Designing a nanobody against a Phytophthora fragariae protein

The target is a reverse transcriptase RNase H-like domain-containing protein from Phytophthora fragariae, or possibly one domain of it: MLPDTSRPFHVVSDASDFAIGCALMQFDAEGRERVVSYQSRQMKPAEKNYPVHDKELLAMRYALIKFRVYLLGEQTFAVYTDHASLRTAMKSPHLSQRMARWLSFFAEYNCVVHYKPGKN

The starting binder is a nanobody (VHH): QVQLQESGGGLVQAGGSLRLSCAASGGSISDYIMAWFRQAPGKAREFAAGINRDGSSTDYEDSVKGRFTISRDNAKNTMYLQMNSLKPEDTAVYYCAAARMVDNPVRHTIRFQLYWGKGTQVTVSS

Modelled complex:
Amino acid sequence: MLPDTSRPFHVVSDASDFAIGCALMQFDAEGRERVVSYQSRQMKPAEKNYPVHDKELLAMRYALIKFRVYLLGEQTFAVYTDHASLRTAMKSPHLSQRMARWLSFFAEYNCVVHYKPGKN
Amino acid sequence: QVQLQESGGGLVQAGGSLRLSCAASGGSISDYIMAWFRQAPGKAREFAAGINRDGSSTDYEDSVKGRFTISRDNAKNTMYLQMNSLKPEDTAVYYCAAARMVDNPVRHTIRFQLYWGKGTQVTVSS
């Protein structure tokens, strides 16, 4: 599907023990969610041992890099994740050093991360 | 609103040392991850060093490991960068940054919040 740069995008990202993935999305005229682009890769060896919240941050960073041409700018876009692990990590006094390196990267984008309520 | 002010930059000969300070006002830094970034002429701003909220964990770009030490004193609302064995390639504007994630549990959203200082020039002559 060709992207419509006049309409908002949103991103879905996910991480597993072995891979990260993301999709660039738009809603069509009927309100149906449509995939514009997919990107995925295998976890690198060092990444497989990351805490869950670092894996989620890794997936989100990957999406922002791959979809940069559509996402960088003043317009707010949503990033959807299935995990509340970032919320749990935010409450910890011991954020990982990867979070420090990456938080300034994420803050350069005008994004809002949406997480599912419920199970941690 | 946190505001950040760097100090301690200047001209130094190769092999020398400088200590940068980043004083915060308008709010406490204790909830923030803190970092130093640097921007050399004609290059993008790049991460140099980072430190977690209580100072127990640090991270460094490979080119500065063993030479730079990041630290923080939350009681004084200040972060530091001790730079030793300086090289001409360390010449840059150094920026302090404070960052956190902000949760809205009613909307189930997280936003990234980042504040930058104005920068301080470090020039290392050969």

The site spans target helices, a loop around P93 and a strand from C111 to Y115. The binder's CDR3 loop runs along that strand, CDR1 and CDR2 approach the target loop and nearby helices, and the framework meets target R101 and S104. Numbering is sequential along each chain, with no antibody scheme, and residues belong to the binder unless marked as the target's. All structures and binding effects here are computed predictions, not measurements.

1. What does P105→A do in CDR3? Result: The prediction hardly moves, and the starting design stays. Proline only grazes target R87 and Y115, and alanine does the same, so the rigid ring seems to contribute little at this edge.

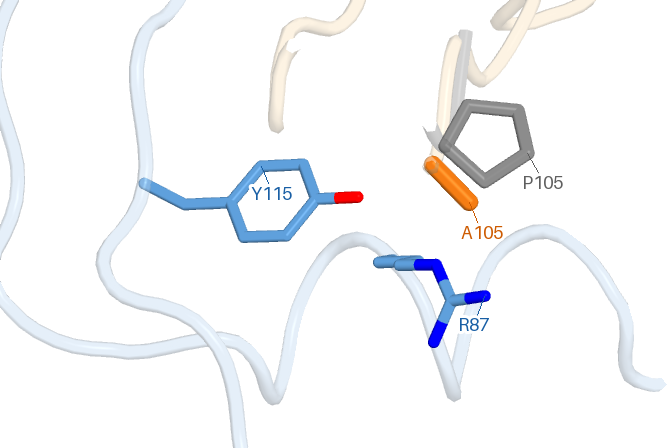
P105→A is shown near target R87 and Y115, with the old side chain gray, the new one orange and target residues blue. Here and below, any dashes link polar atoms that lie close in one sampled model; a bond that most other predictions lack is treated as absent in the text.

2. How does V102→I, also in CDR3, fare? Result: It draws level in silico and is not kept. Valine brushes target M90, while the slightly larger isoleucine has no lasting contact. CDR2 adds hydrogen bonds to the target backbone and I33 leaves target L103, with no evident net effect.

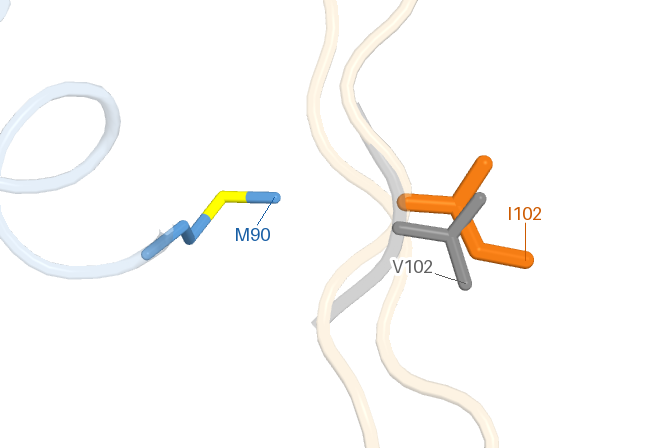
V102→I is shown beside target M90.

3. What follows from A99→Y, which puts an aromatic ring near the start of CDR3? Result: Predicted binding is about the same, so alanine stays. Both side chains rest against target L103. The position appears to have room for a ring, though I33 loses contact with target M99 and L103, which may offset new hydrogen bonds from CDR2.

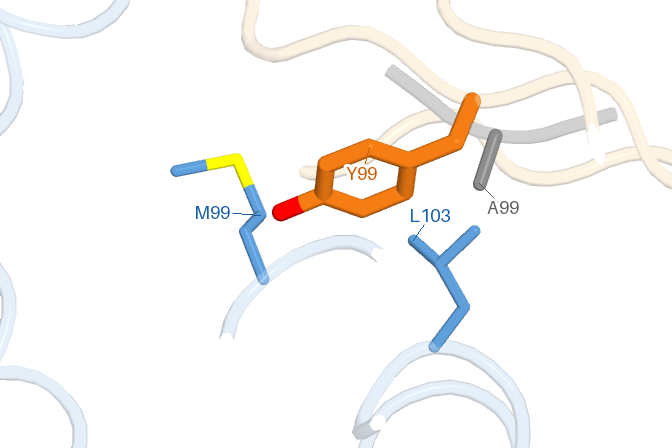
A99→Y is shown with target M99 and L103.

4. What about L114→F, at the other end of CDR3? Result: This is a predicted gain, and the mutant becomes the best design so far. Leucine reaches only target A107, whereas phenylalanine also lies against target M99, L103 and F106. The broad ring probably covers this hydrophobic helix face more fully. N52 also gains a hydrogen bond to the backbone of target P93.

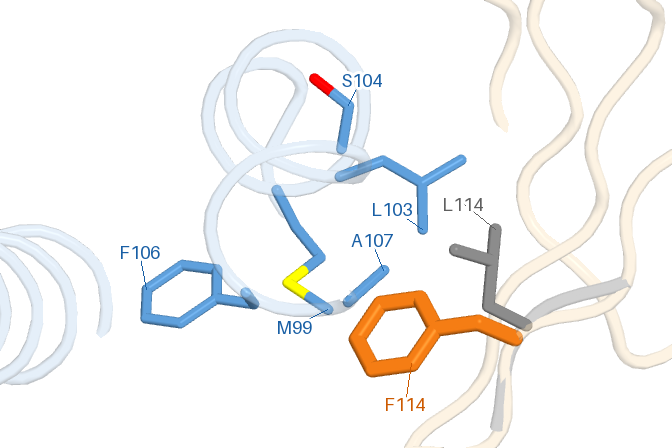
L114→F is shown with target M99, L103, S104, F106 and A107.

5. What happens when I110→S places a small polar residue in CDR3? Result: The mutant comes out ahead in the prediction and is carried forward. Isoleucine nestles among target L86, R87, M90 and Y115. Serine gives up those contacts and hydrogen bonds to target H83, while the backbone bond to target V113 persists. The new polar bond may compensate, helped by fresh contacts from I33, N52 and R53 to target M90, L95 and K91, respectively.

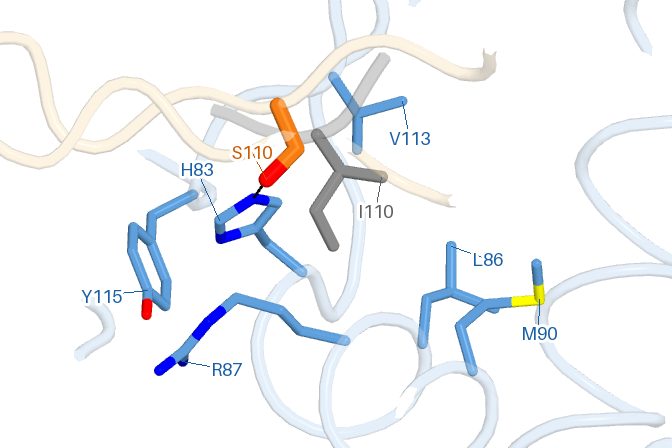
I110→S is shown among target H83, L86, R87, M90, V113 and Y115.

6. How does the design respond to N52→Q, a longer amide in CDR2? Result: It underperforms in silico, and asparagine stays. Asparagine hydrogen bonds to the backbone of target P93 and touches target L95. Glutamine bonds to the backbone of target L95 instead and leans on target H94 and L95, while S110 switches from target H83 to Y115. The shorter amide may better match the spacing of this loop.

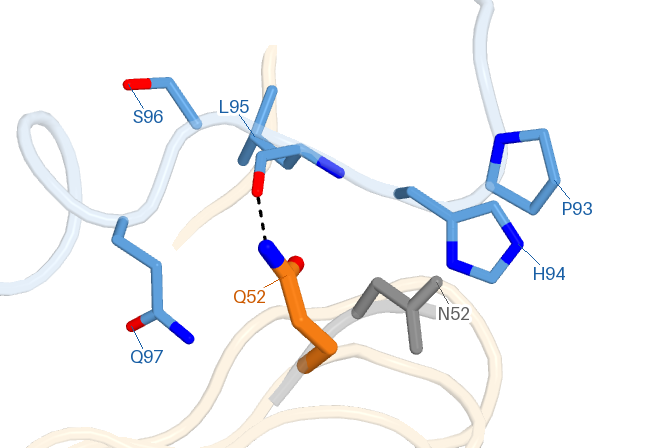
N52→Q is shown along the target stretch from P93 to Q97.

7. What does F114→L do now that S110 is present? Result: It brings a large predicted loss, so F114 remains. Leucine holds target L103 and A107 but no longer reaches target M99 or F106, and both A97 and W116 part from target L103. This agrees with mutant 4 and suggests that the ring also helps seat nearby binder residues against the helix.

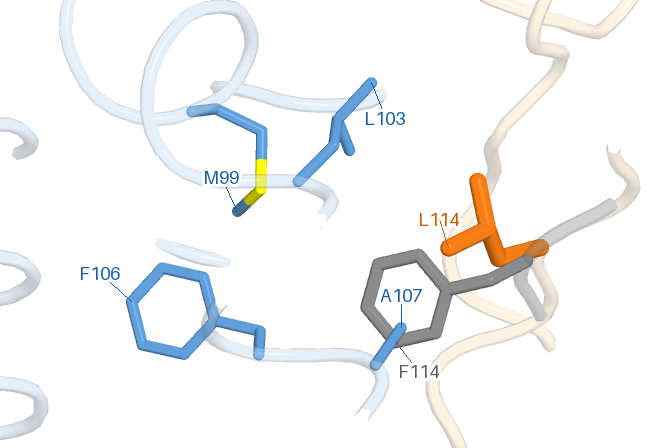
F114→L is shown with target M99, L103, F106 and A107.

8. What comes of combining I33→F in CDR1, G50→E in CDR2 and F112→Y in CDR3? Result: The mutant falls far behind in the prediction and is dropped. Beforehand, I33 contacts target M90, L95 and M99, G50 skims target L95, and F112 meets target M99. The mutant cannot be placed reliably on the target, so its contacts are unknown. Added bulk or charge near target L95 could be responsible, but no substitution can be singled out.

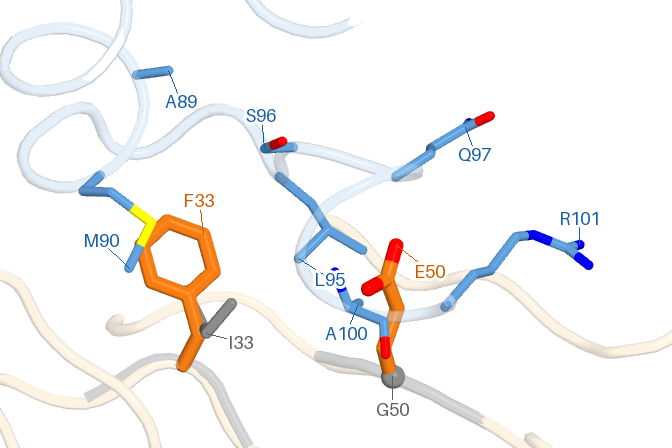
I33→F and G50→E are laid onto the earlier design's pose, near target M90, L95, Q97, A100 and R101.

9. What is the effect of A99→P in CDR3? Result: The predicted loss is large, and the substitution is discarded. Alanine sits against target L103, but with proline no dependable arrangement of the complex emerges. Since the much larger tyrosine is tolerated here, proline's restricted backbone and missing amide hydrogen are likelier causes than its size.

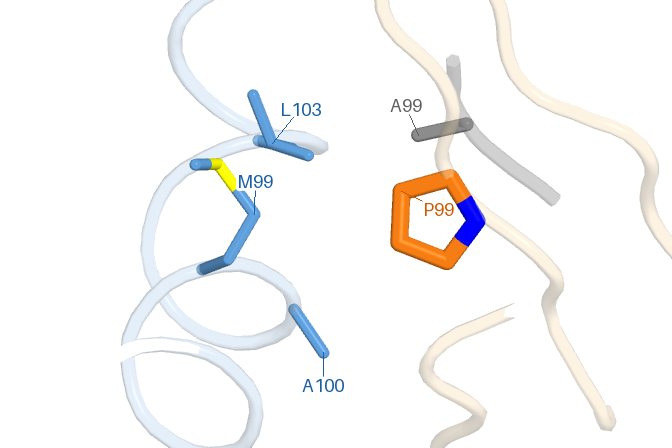
A99→P is shown with target M99, A100 and L103.

10. How does A35→V in CDR1 compare? Result: It makes no clear difference in silico and is left out. Alanine only just reaches target A100, while valine fits against target A100 and L103. Meanwhile I33 loses target M90 and H108 loses target Y115, so the changes may cancel.

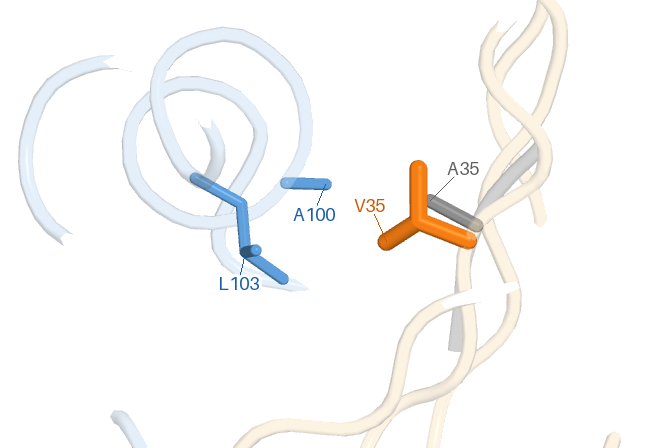
A35→V is shown beside target A100 and L103.

11. What does R53→P do in CDR2? Result: The prediction is roughly a tie, and arginine is retained. Arginine lies against target K91 and hydrogen bonds to its backbone, whereas proline makes only glancing contact with target M90 and S92. I33 picks up target A100. The arginine's hydrogen bond appears dispensable in this setting.

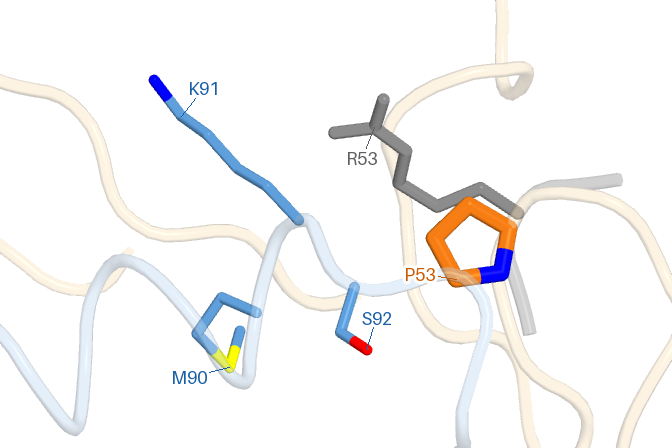
R53→P is shown with target M90, K91 and S92.

12. What happens with I33→W in CDR1 plus R100→M and H108→Y in CDR3? Result: The mutant underperforms by a wide margin in silico and is set aside. Tryptophan keeps target L95 and M99 but loses target M90, and position 100 loses its faint contact with that same methionine. Y108 keeps target Y115, adding a backbone hydrogen bond to it and a contact with target P117. Elsewhere, N52, A97 and M101 lose hold of target L95, L103 and L86, respectively. The bulky tryptophan may disturb the fit, but its effect cannot be separated from the others.

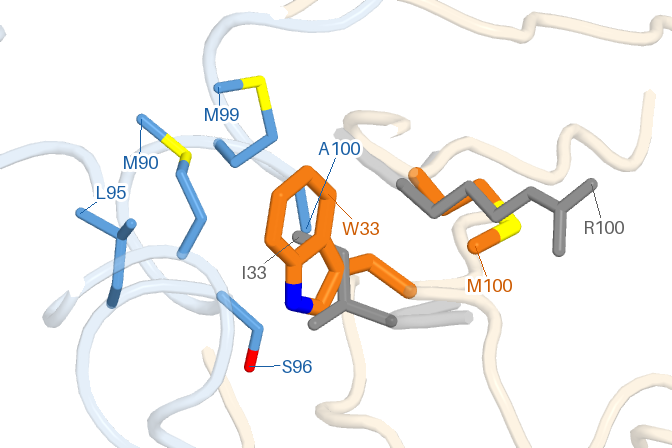
I33→W and R100→M are shown with target M90, L95, S96, M99 and A100.

13. What happens with I33→L in CDR1 plus A99→F and S110→I in CDR3? Result: This mutant outperforms the best design so far in silico and replaces it. L33 keeps target L95 and trades target M90 and M99 for A100. F99 covers target M99 as well as the L103 that alanine touches. I110 leaves target H83 and returns to target L86, R87, M90 and Y115, while D103 regains target M90 and hydrogen bonds to target Y115. The substitutions may share out the hydrophobic surface more effectively, though the credit belongs to the set.

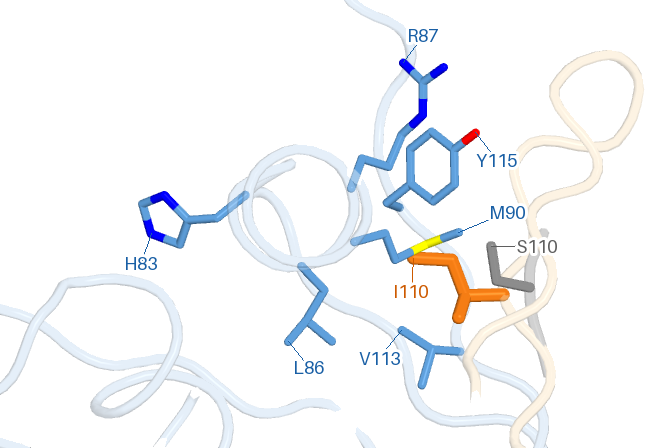
S110→I is shown among target H83, L86, R87, M90, V113 and Y115.

14. How does D103→S, which removes a charge from CDR3, turn out? Result: It comes out far behind in the prediction, and aspartate stays. Aspartate forms a salt bridge with target R87, hydrogen bonds to target Y115 and touches target M90. Serine keeps only the methionine contact, probably because it lacks both the charge and the reach for the other partners.

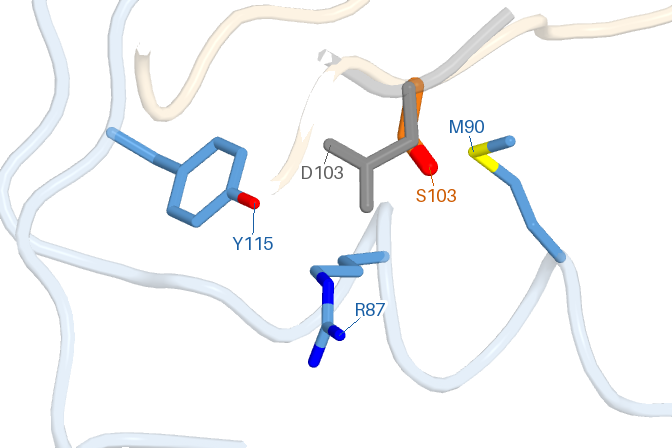
D103→S is shown with target R87, M90 and Y115.

15. What do S56→T and T58→S in CDR2 do together with I110→N in CDR3? Result: They give a large predicted loss, and none is kept. The CDR2 substitutions merely exchange a faint contact with target L95 for one with target P93. Asparagine keeps target V113 and Y115 and hydrogen bonds to target S85 and the backbone of target L86, but gives up isoleucine's close fit against target L86, R87 and M90. That trade is a plausible cause, though it is not isolated. Polarity alone cannot be the explanation, since serine gives a predicted gain here in an earlier design.

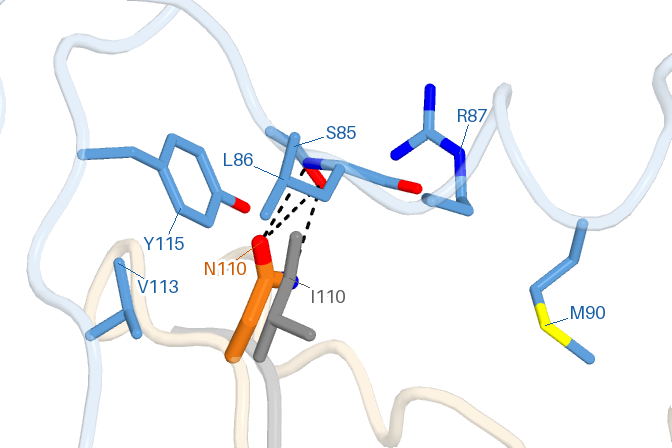
I110→N is shown among target S85, L86, R87, M90, V113 and Y115.

16. What does F112→Y in CDR3 do on its own? Result: The mutant underperforms heavily in silico, so phenylalanine remains. Phenylalanine tucks against target M60, C111 and V113. Tyrosine keeps target M60 but moves from the strand to target F106. Its hydroxyl probably suits this nonpolar pocket poorly, as burying it without a hydrogen bond is costly. The same effect may contribute in mutant 8.

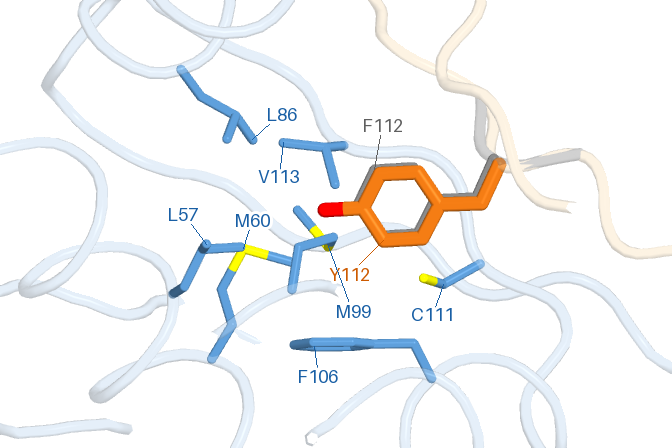
F112→Y is shown among target residues including M60, F106, C111 and V113.

17. How does F114→N in CDR3 fare? Result: A large predicted loss follows, and F114 is kept. The ring spans target L103, F106 and A107, while asparagine touches only target A107. M101 and F112 pick up target L103, apparently without making up the difference. As with leucine, the smaller side chain seems to cover too little of the helix, and this one is polar as well.

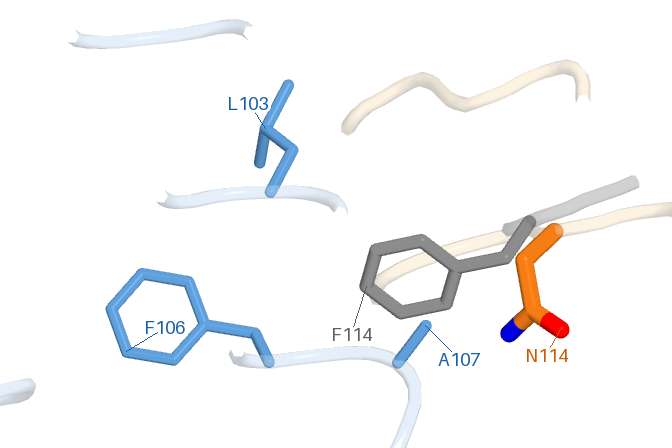
F114→N is shown with target L103, F106 and A107.

The best design overall is mutant 13, which differs from the start by I33→L, A99→F and L114→F and comes out far ahead of it in the prediction.

Its sequence is: QVQLQESGGGLVQAGGSLRLSCAASGGSISDYLMAWFRQAPGKAREFAAGINRDGSSTDYEDSVKGRFTISRDNAKNTMYLQMNSLKPEDTAVYYCAAFRMVDNPVRHTIRFQFYWGKGTQVTVSS

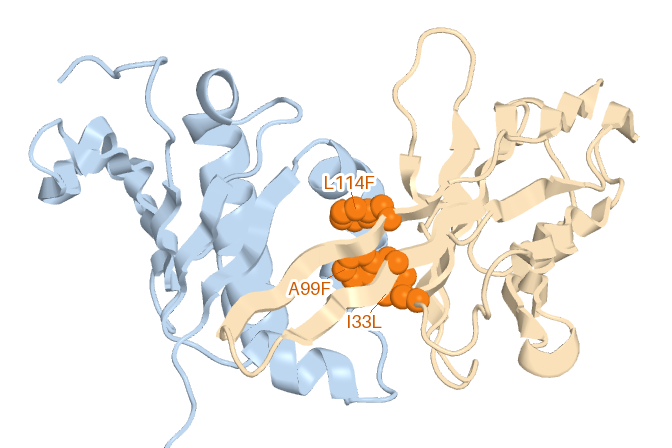
The whole final complex is shown with the target pale blue, the binder pale orange and the side chains that differ from the start as orange spheres.

The predictions favor a binder that covers the target's hydrophobic helix face and pairs with its strand. The best-supported choices lie in CDR3: phenylalanine at 114 across target L103, F106 and A107, phenylalanine at 112 against target M60, C111 and V113, and aspartate at 103 beside target R87 and Y115. The backbones of residues 108 and 110 bond to the strand. Serine at 110 is favored in one setting, and isoleucine as part of a set with L33 and F99.

Outside CDR3, the predictions prefer asparagine to glutamine at 52, against the target loop. D59 forms a salt bridge with target R101, and framework F37, F47 and W116 line the helix, though these positions are untested. The substitutions tried at 35, 53, 102 and 105 matter little. The predictions argue against leucine or asparagine at 114, tyrosine at 112, serine at 103 and proline at 99. Aromatic residues at 33, glutamate at 50 and asparagine at 110 also call for caution, although they appear only in combinations.